Substitutions in a minibinder against a Chloroflexota SRPBCC family protein

The site on this SRPBCC family protein from Chloroflexota posed a mixed chemical problem. Two target strands offered backbone groups for hydrogen bonding, while aliphatic and aromatic side chains lay beside them, bordered by charged residues. The 72-residue starting binder paired one strand with both target strands and laid two helices against the neighboring surface. All structures and effects on binding came from computation, and none was measured.

Target sequence: MLDPITYTIEVPCNQETAFTVFVDMGSWWPLDKRSMSLMGGGQPAKSLQVEPKSGGKILETGQDGTEHLWGTIKSFNPHDFISMDFHMGLPPETASLVEVRFTILGDD

Starting binder: QTEAELVAGLSEGEREAYLARMRREQEKAKRIMREALEKALKRPKGKKRNLRVDVRMEASPEWIRFFLRLGQ

Structure prediction before any mutation:
Amino acid sequence: MLDPITYTIEVPCNQETAFTVFVDMGSWWPLDKRSMSLMGGGQPAKSLQVEPKSGGKILETGQDGTEHLWGTIKSFNPHDFISMDFHMGLPPETASLVEVRFTILGDD
Amino acid sequence: QTEAELVAGLSEGEREAYLARMRREQEKAKRIMREALEKALKRPKGKKRNLRVDVRMEASPEWIRFFLRLGQ
Repeated sequence: MLDPITYTIEVPCNQETAFTVFVDMGSWWPLDKRSMSLMGGGQPAKSLQVEPKSGGKILETGQDGTEHLWGTIKSFNPHDFISMDFHMGLPPETASLVEVRFTILGDD
Repeated sequence: QTEAELVAGLSEGEREAYLARMRREQEKAKRIMREALEKALKRPKGKKRNLRVDVRMEASPEWIRFFLRLGQ
């Protein structure tokens, strides 16, 4: 079994802001280059929306209104943890587990 | 589902290519997230804190193969 892929960043940002920005994926995902609408030979995606709750959908909408489900939120624990089943253009049963944790480091 | 089954589905070269590309994508993801957080900090939310963000992905075999075939 392959080890999980991990990465870490440290930023001068409060936990609530970082969690909120992460959940607002449409604000930072490079939709002009990476979307299911483009992979289908069409225009870049119009939007990417995340429902901020357990069971919430991660949903791309194309310029023609076509929807592409990227995944589903599993755990939604503002503001320290979120996890999701992430499959983008693959069948949902083949989803990868993505977990994101926000840890306040000592400061003062 | 075992490590042996996953390895049987990926050649040694495919494993190396996956790991090398994931390292590059990790650096891009770090930059993108840092930029997004820095933009948000320009809107007043009080003083900044040191925050660690850890991302962990348990990639499925199907995702690995998909990623390798489309990851030119």

Each mutant was made from the baseline, the best design up to that point, and compared with it.

(1) When S60->T was modeled, the complex was greatly stabilized. Binder S60, in the loop after the strand, had hydrogen-bonded to target T94 and S96, whereas threonine only grazed them, so local contacts did not explain the gain. Binder helix 2 also resettled: Q26 and K30 bonded to the backbone of target D3 and T6, and E25 lost its salt bridge to target R34. This mutant became the baseline.

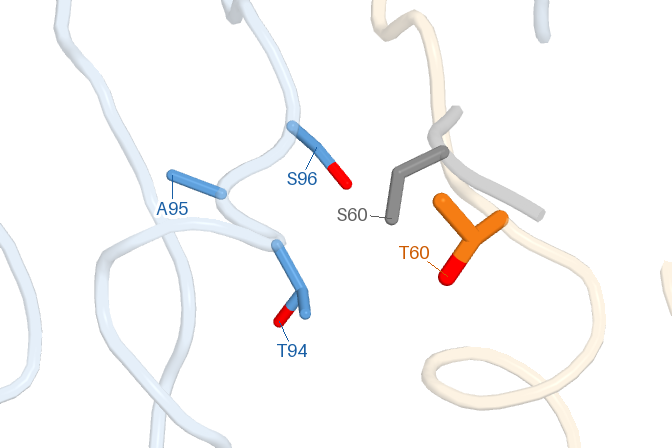
S60->T near target T94, A95 and S96, with the old side chain gray, the new one orange and target residues blue. These views use one predicted model apiece and draw its polar contacts as dashes; only those that persist from model to model count as bonds in the text.

(2) With K42->A and F66->L, the binder was predicted to bind about as before. Alanine gave up the contact with target V11. In helix 3, leucine kept target M36 and L90 but lost M39 and M88. These lost contacts appeared dispensable, at least in this combination, and the baseline stayed.

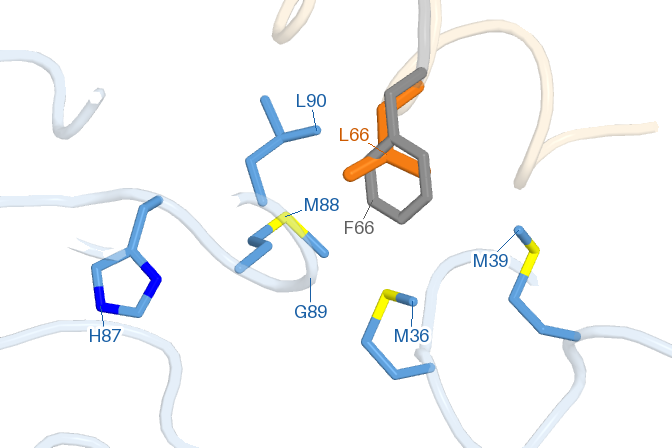
F66->L among target M36, M39, M88 and L90.

(3) The A40->G mutant was predicted to bind far more weakly than the baseline. The alanine methyl in helix 2 had rested against target W28, while glycine made only glancing contact with target T17 and V21. Losing that methyl and making the helix more flexible may both have contributed.

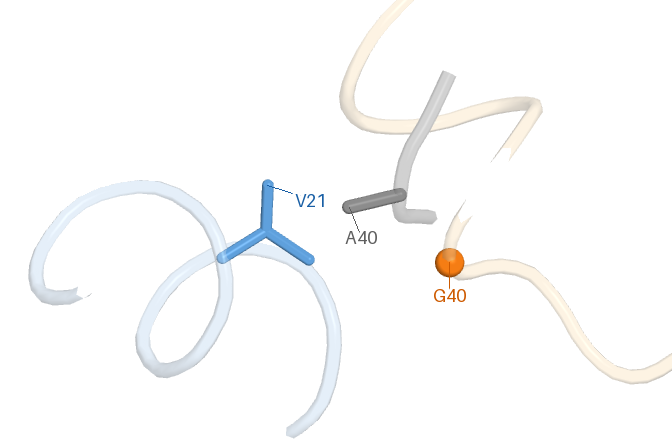
A40->G near target V21, with the old binder superimposed on the new pose.

(4) The binder bearing I32->L and F66->R underperformed the baseline in the model. Either side chain at position 32 only brushed target R34. Arginine at 66 still met target M39 and L90 and bonded to the M88 backbone, but lost M36. A charge in this nonpolar patch was a plausible cost, although it was not tested alone.

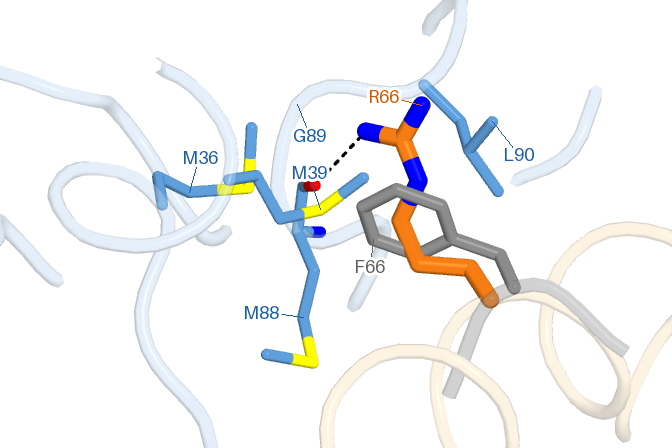
F66->R beside target M36, M39, M88 and L90.

(5) For predicted binding, M33->G was strongly detrimental. Methionine had lain against target W29, and glycine kept no stable contact. Binder Q26 and K30 also left target I5. Since mutant 2 had lost the W29 contact without penalty, a less stable helix 2 may have mattered more than that contact.

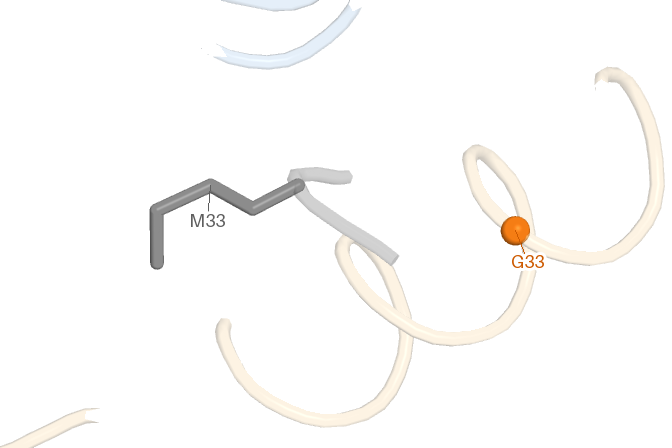
M33->G, with the old binder superimposed on the new pose and no target residue close enough to draw.

(6) I32->L with L37->V gave a binder predicted to be much looser than the baseline. Position 32 remained peripheral. Binder L37 had packed against target I9, F22 and W28, but valine met V11 and C13 instead as the pose shifted. Valine is shorter and less suited to helices, which made it the likelier cause, though neither substitution was isolated.

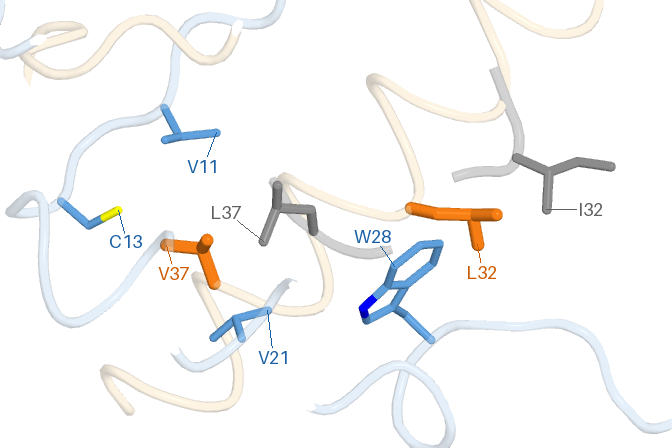
L37->V and I32->L near target V11, C13, V21 and W28, with the old binder superimposed on the new pose.

(7) When N50->P and E58->D were modeled together, the complex was stabilized. The substitutions flanked the binder strand. Proline kept the backbone hydrogen bond and packing with target L105. Aspartate kept target P4 and L97, trading a bond to S96 for another to the L97 backbone. Proline may have stiffened the strand entrance and aspartate secured its exit, but their contributions could not be separated. Both joined T60 in the baseline.

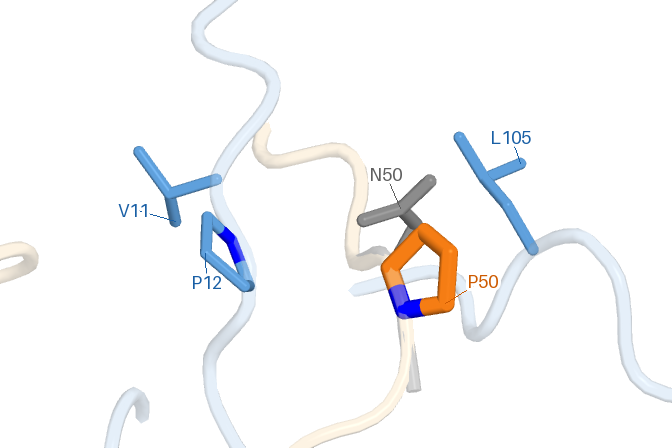
N50->P beside target V11, P12 and L105.

(8) With M57->N and G71->L, the binder was expected to engage the target far less readily. Binder M57 had paired with the backbone of target I5 and packed against F86, S96 and V98. Asparagine lost that pairing and scarcely reached the surface, while leucine at 71 gained target V11. A short polar group probably suited the largely nonpolar site at 57 poorly, although L71 could have shared the blame.

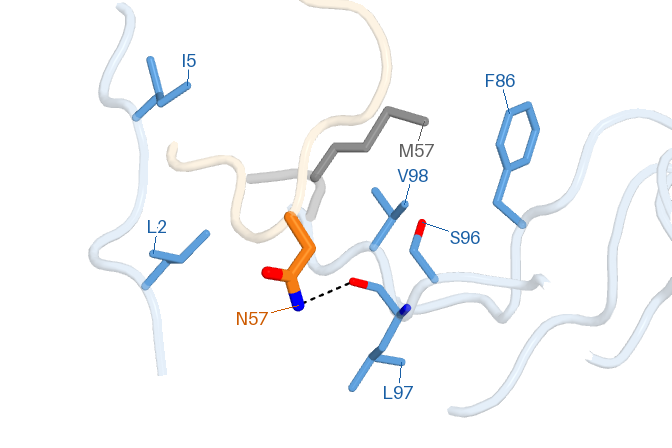
M57->N near target I5, F86, S96 and V98.

(9) Predicted binding with R34->L was weaker than that of the baseline. Binder R34, in helix 2, had lain across target Y7 and I9, and leucine reached only Y7. Binder L37 and L41 also lost target I9. Side-chain reach therefore seemed more useful here than added hydrophobicity.

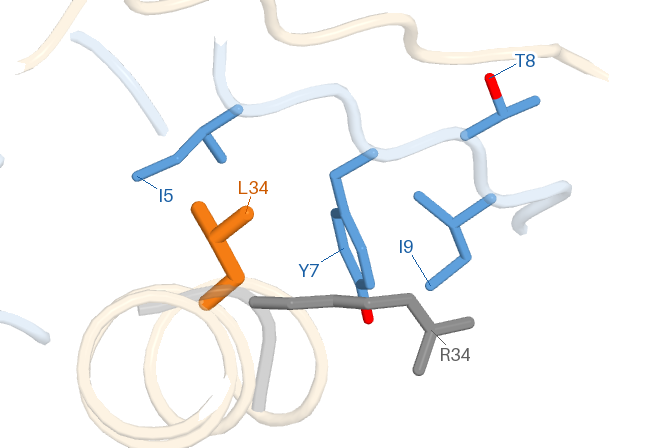
R34->L beside target Y7 and I9.

(10) The binder bearing E38->D and R52->V fell far short of the baseline in the prediction. Binder E38 had touched target I9, and binder R52 had covered target T8, E10 and L105 while pairing with the T103 backbone. Both replacements were shorter, but the model could not place this mutant reliably, so its contacts offered no explanation.

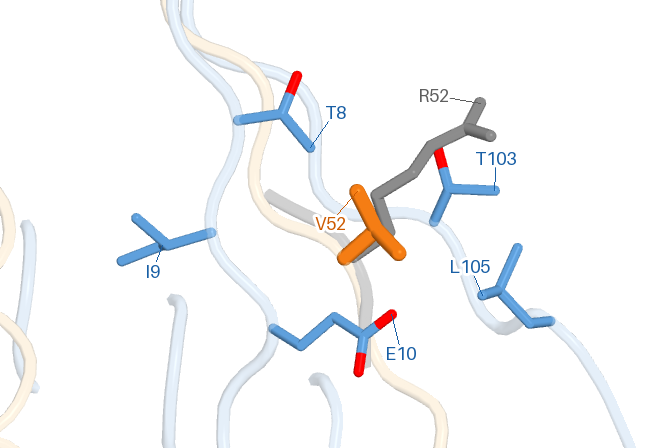
R52->V with target T8, E10, T103 and L105.

(11) In terms of modeled binding, T60->I was highly detrimental. Threonine had only grazed target S96, and isoleucine had no lasting contact. Nearby, binder M57 lost target F86 and S96, and binder D58 lost target P4. With serine and isoleucine both inferior, the loop may have needed threonine's combination of branching and a hydroxyl to position the strand.

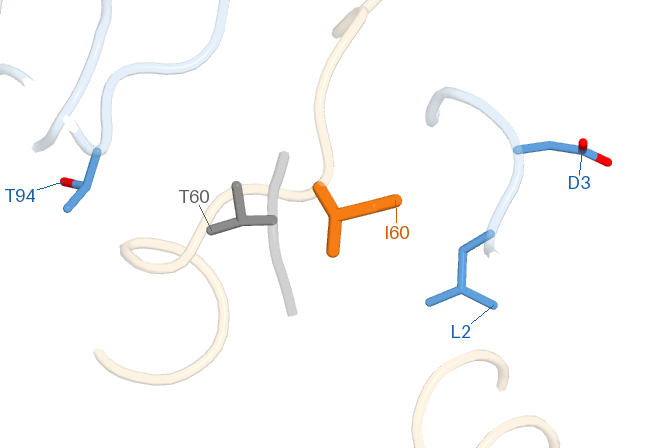
T60->I near target L2, D3 and T94.

(12) M22->G with L51->F gave a binder predicted to be looser than the baseline. Glycine all but gave up the methionine's contact with target L2. Phenylalanine at 51 kept the backbone bond to target V11 and the packing with Q15, F102, T103 and I104, exchanging C13 for V11 and A18. The ring thus seemed to fit, and the cost may have come from another glycine in helix 2, though this was not isolated.

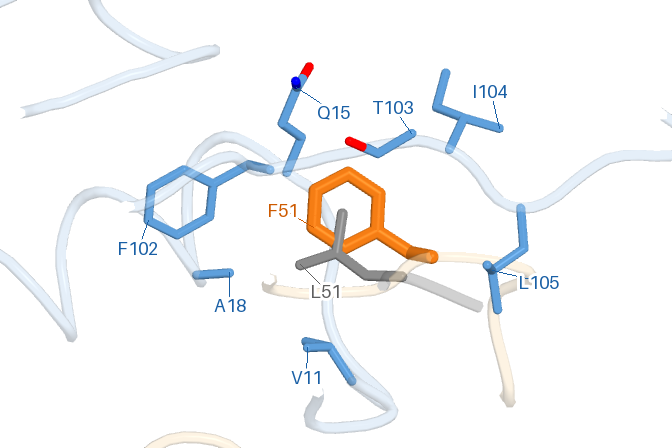
L51->F among target V11, Q15, A18, F102 and I104.

(13) When L41->V and R56->Q were modeled, the complex was greatly destabilized. Binder L41 had contacted target I9, V11, A18 and V21, and valine kept only V11 and V21. Glutamine at 56 preserved the backbone pairing with target E99 but lost the salt bridge to it. Either loss could have accounted for the result.

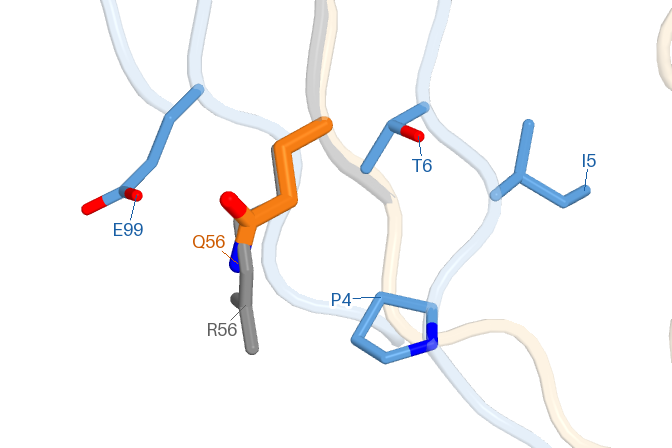
R56->Q beside target P4, T6 and E99.

(14) With P50->V and D54->Q, the binder was predicted to bind much less readily. Valine retained target L105 and added a backbone bond to G106. Glutamine still paired with target R101 but lost the aspartate's hydrogen bond to target T8. That bond, the rigidity of proline, or both may have outweighed the added pairing.

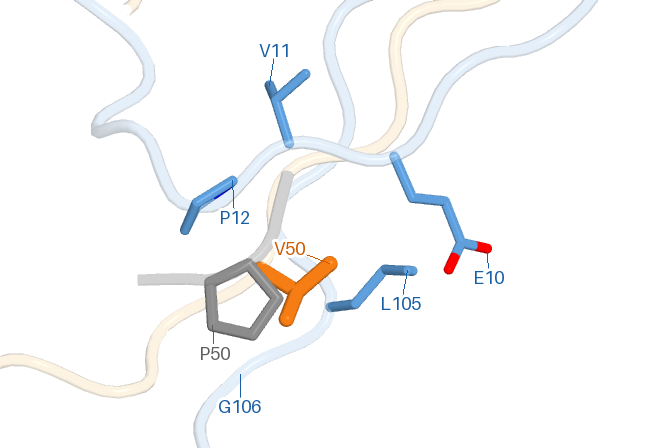
P50->V near target P12, L105 and G106.

(15) Predicted binding with L51->H was far below that of the baseline. Leucine had sat among target C13, Q15, F102, T103 and I104. Histidine left this pocket for target N14, and its backbone partner moved from target V11 to C13 as the pose shifted. Because phenylalanine had stayed in the pocket, polarity was a likelier cause than ring size.

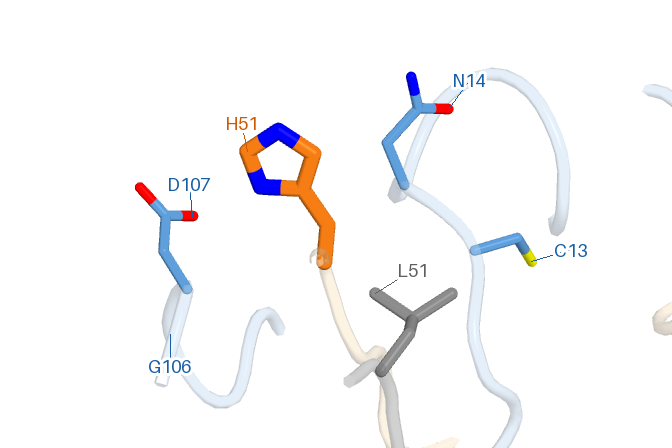
L51->H near target C13 and N14, with the old binder superimposed on the new pose.

(16) The binder bearing L41->E greatly underperformed the baseline in the model. Glutamate abandoned the nonpolar cluster of target I9, V11, A18 and V21, touching C13 and hydrogen-bonding to N14 instead. Burying a carboxylate is costly, and the new polar contacts apparently did not replace the leucine's packing.

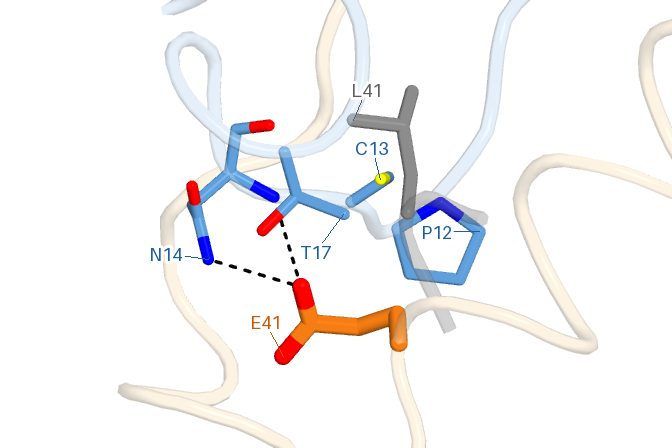
L41->E near target C13, N14 and T17, with the old binder superimposed on the new pose.

(17) For predicted binding, R49->W was essentially neutral. In the loop before the binder strand, tryptophan kept the backbone bond to target C13 and lost the arginine's contact with target I104. The position seemed to contribute mainly through its backbone, and the baseline was retained.

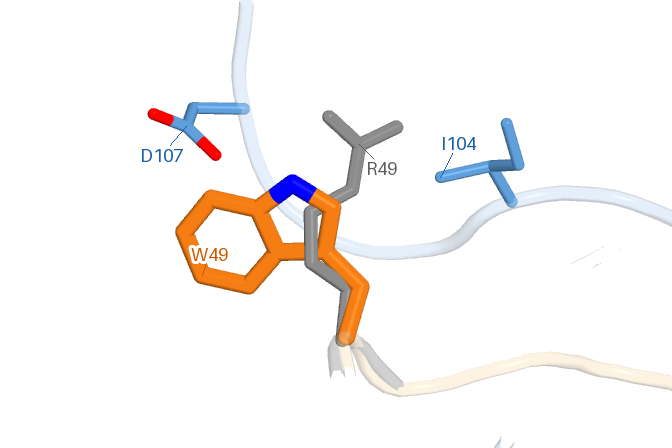
R49->W near target I104 and D107.

(18) R56->K gave a binder predicted to be far looser than the baseline. Lysine preserved the positive charge, the packing with target P4 and T6 and the backbone bond to target E99, yet formed no salt bridge. Binder R49 and L51 also lost target C13. The reach and geometry of the guanidinium group appeared to matter beyond charge alone.

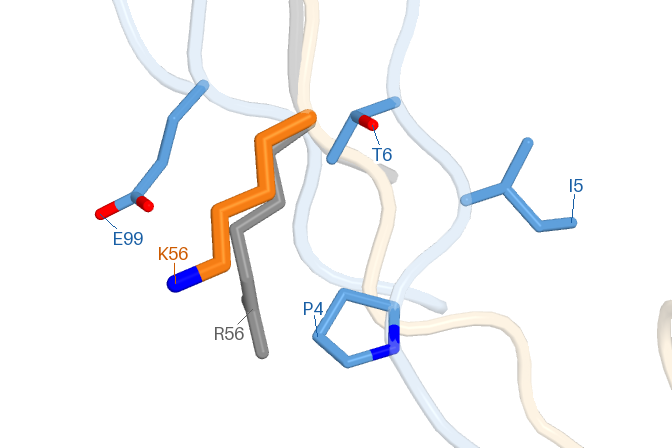
R56->K beside target P4, T6 and E99.

(19) When R56->N and W63->I were modeled, the complex was strongly destabilized. Asparagine lost target P4 and the E99 salt bridge. In helix 3, isoleucine kept target H87 and L90 but lost the tryptophan's contacts with F86 and M88. The result agreed with the other replacements of binder R56, so the separate cost of I63 remained unknown.

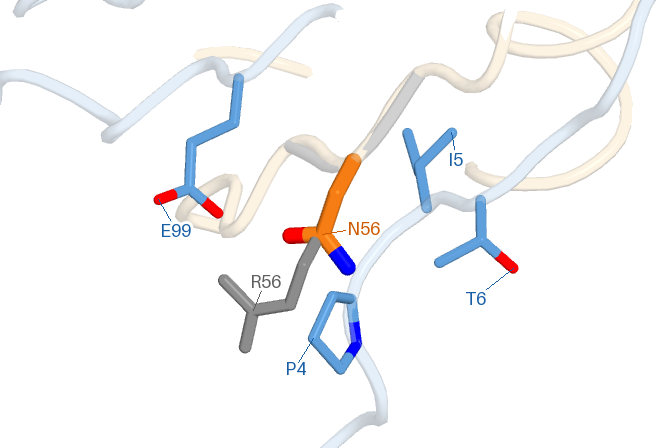
R56->N beside target P4, T6 and E99.

The best design was mutant 7, carrying S60->T, N50->P and E58->D. It was predicted to bind far better than the starting binder, with a confidently modeled interface.

Final binder: QTEAELVAGLSEGEREAYLARMRREQEKAKRIMREALEKALKRPKGKKRPLRVDVRMDATPEWIRFFLRLGQ

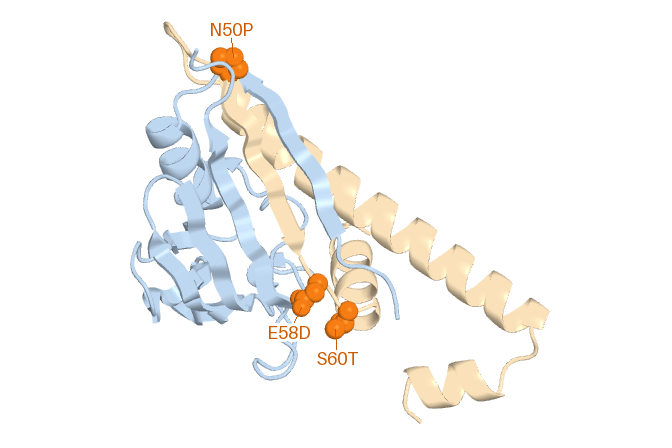
The final complex, with the target pale blue, the binder pale orange and side chains that differ from the start shown as orange spheres.

Overall, the predictions favored a binder strand paired on both sides, with target I5 to V11 and L97 to L105. Along it, they favored a nonpolar residue at binder 51 for the pocket by target F102 and I104, and arginine at 56 for target E99. Threonine was preferred at 60, with proline at 50 and aspartate at 58 supported as a pair. Binder helix 2 did best with L41 against target I9, V11, A18 and V21, A40 against target W28, and long side chains at 33 and 34. Retaining binder L37, R52, D54, M57 and W63 also looked prudent, although each was changed only alongside another residue. Binder 49 tolerated tryptophan, and 42 and 66 together tolerated smaller nonpolar residues. The predictions disfavored glycine in helix 2, polar or charged groups in the nonpolar pockets, and even lysine in place of binder R56.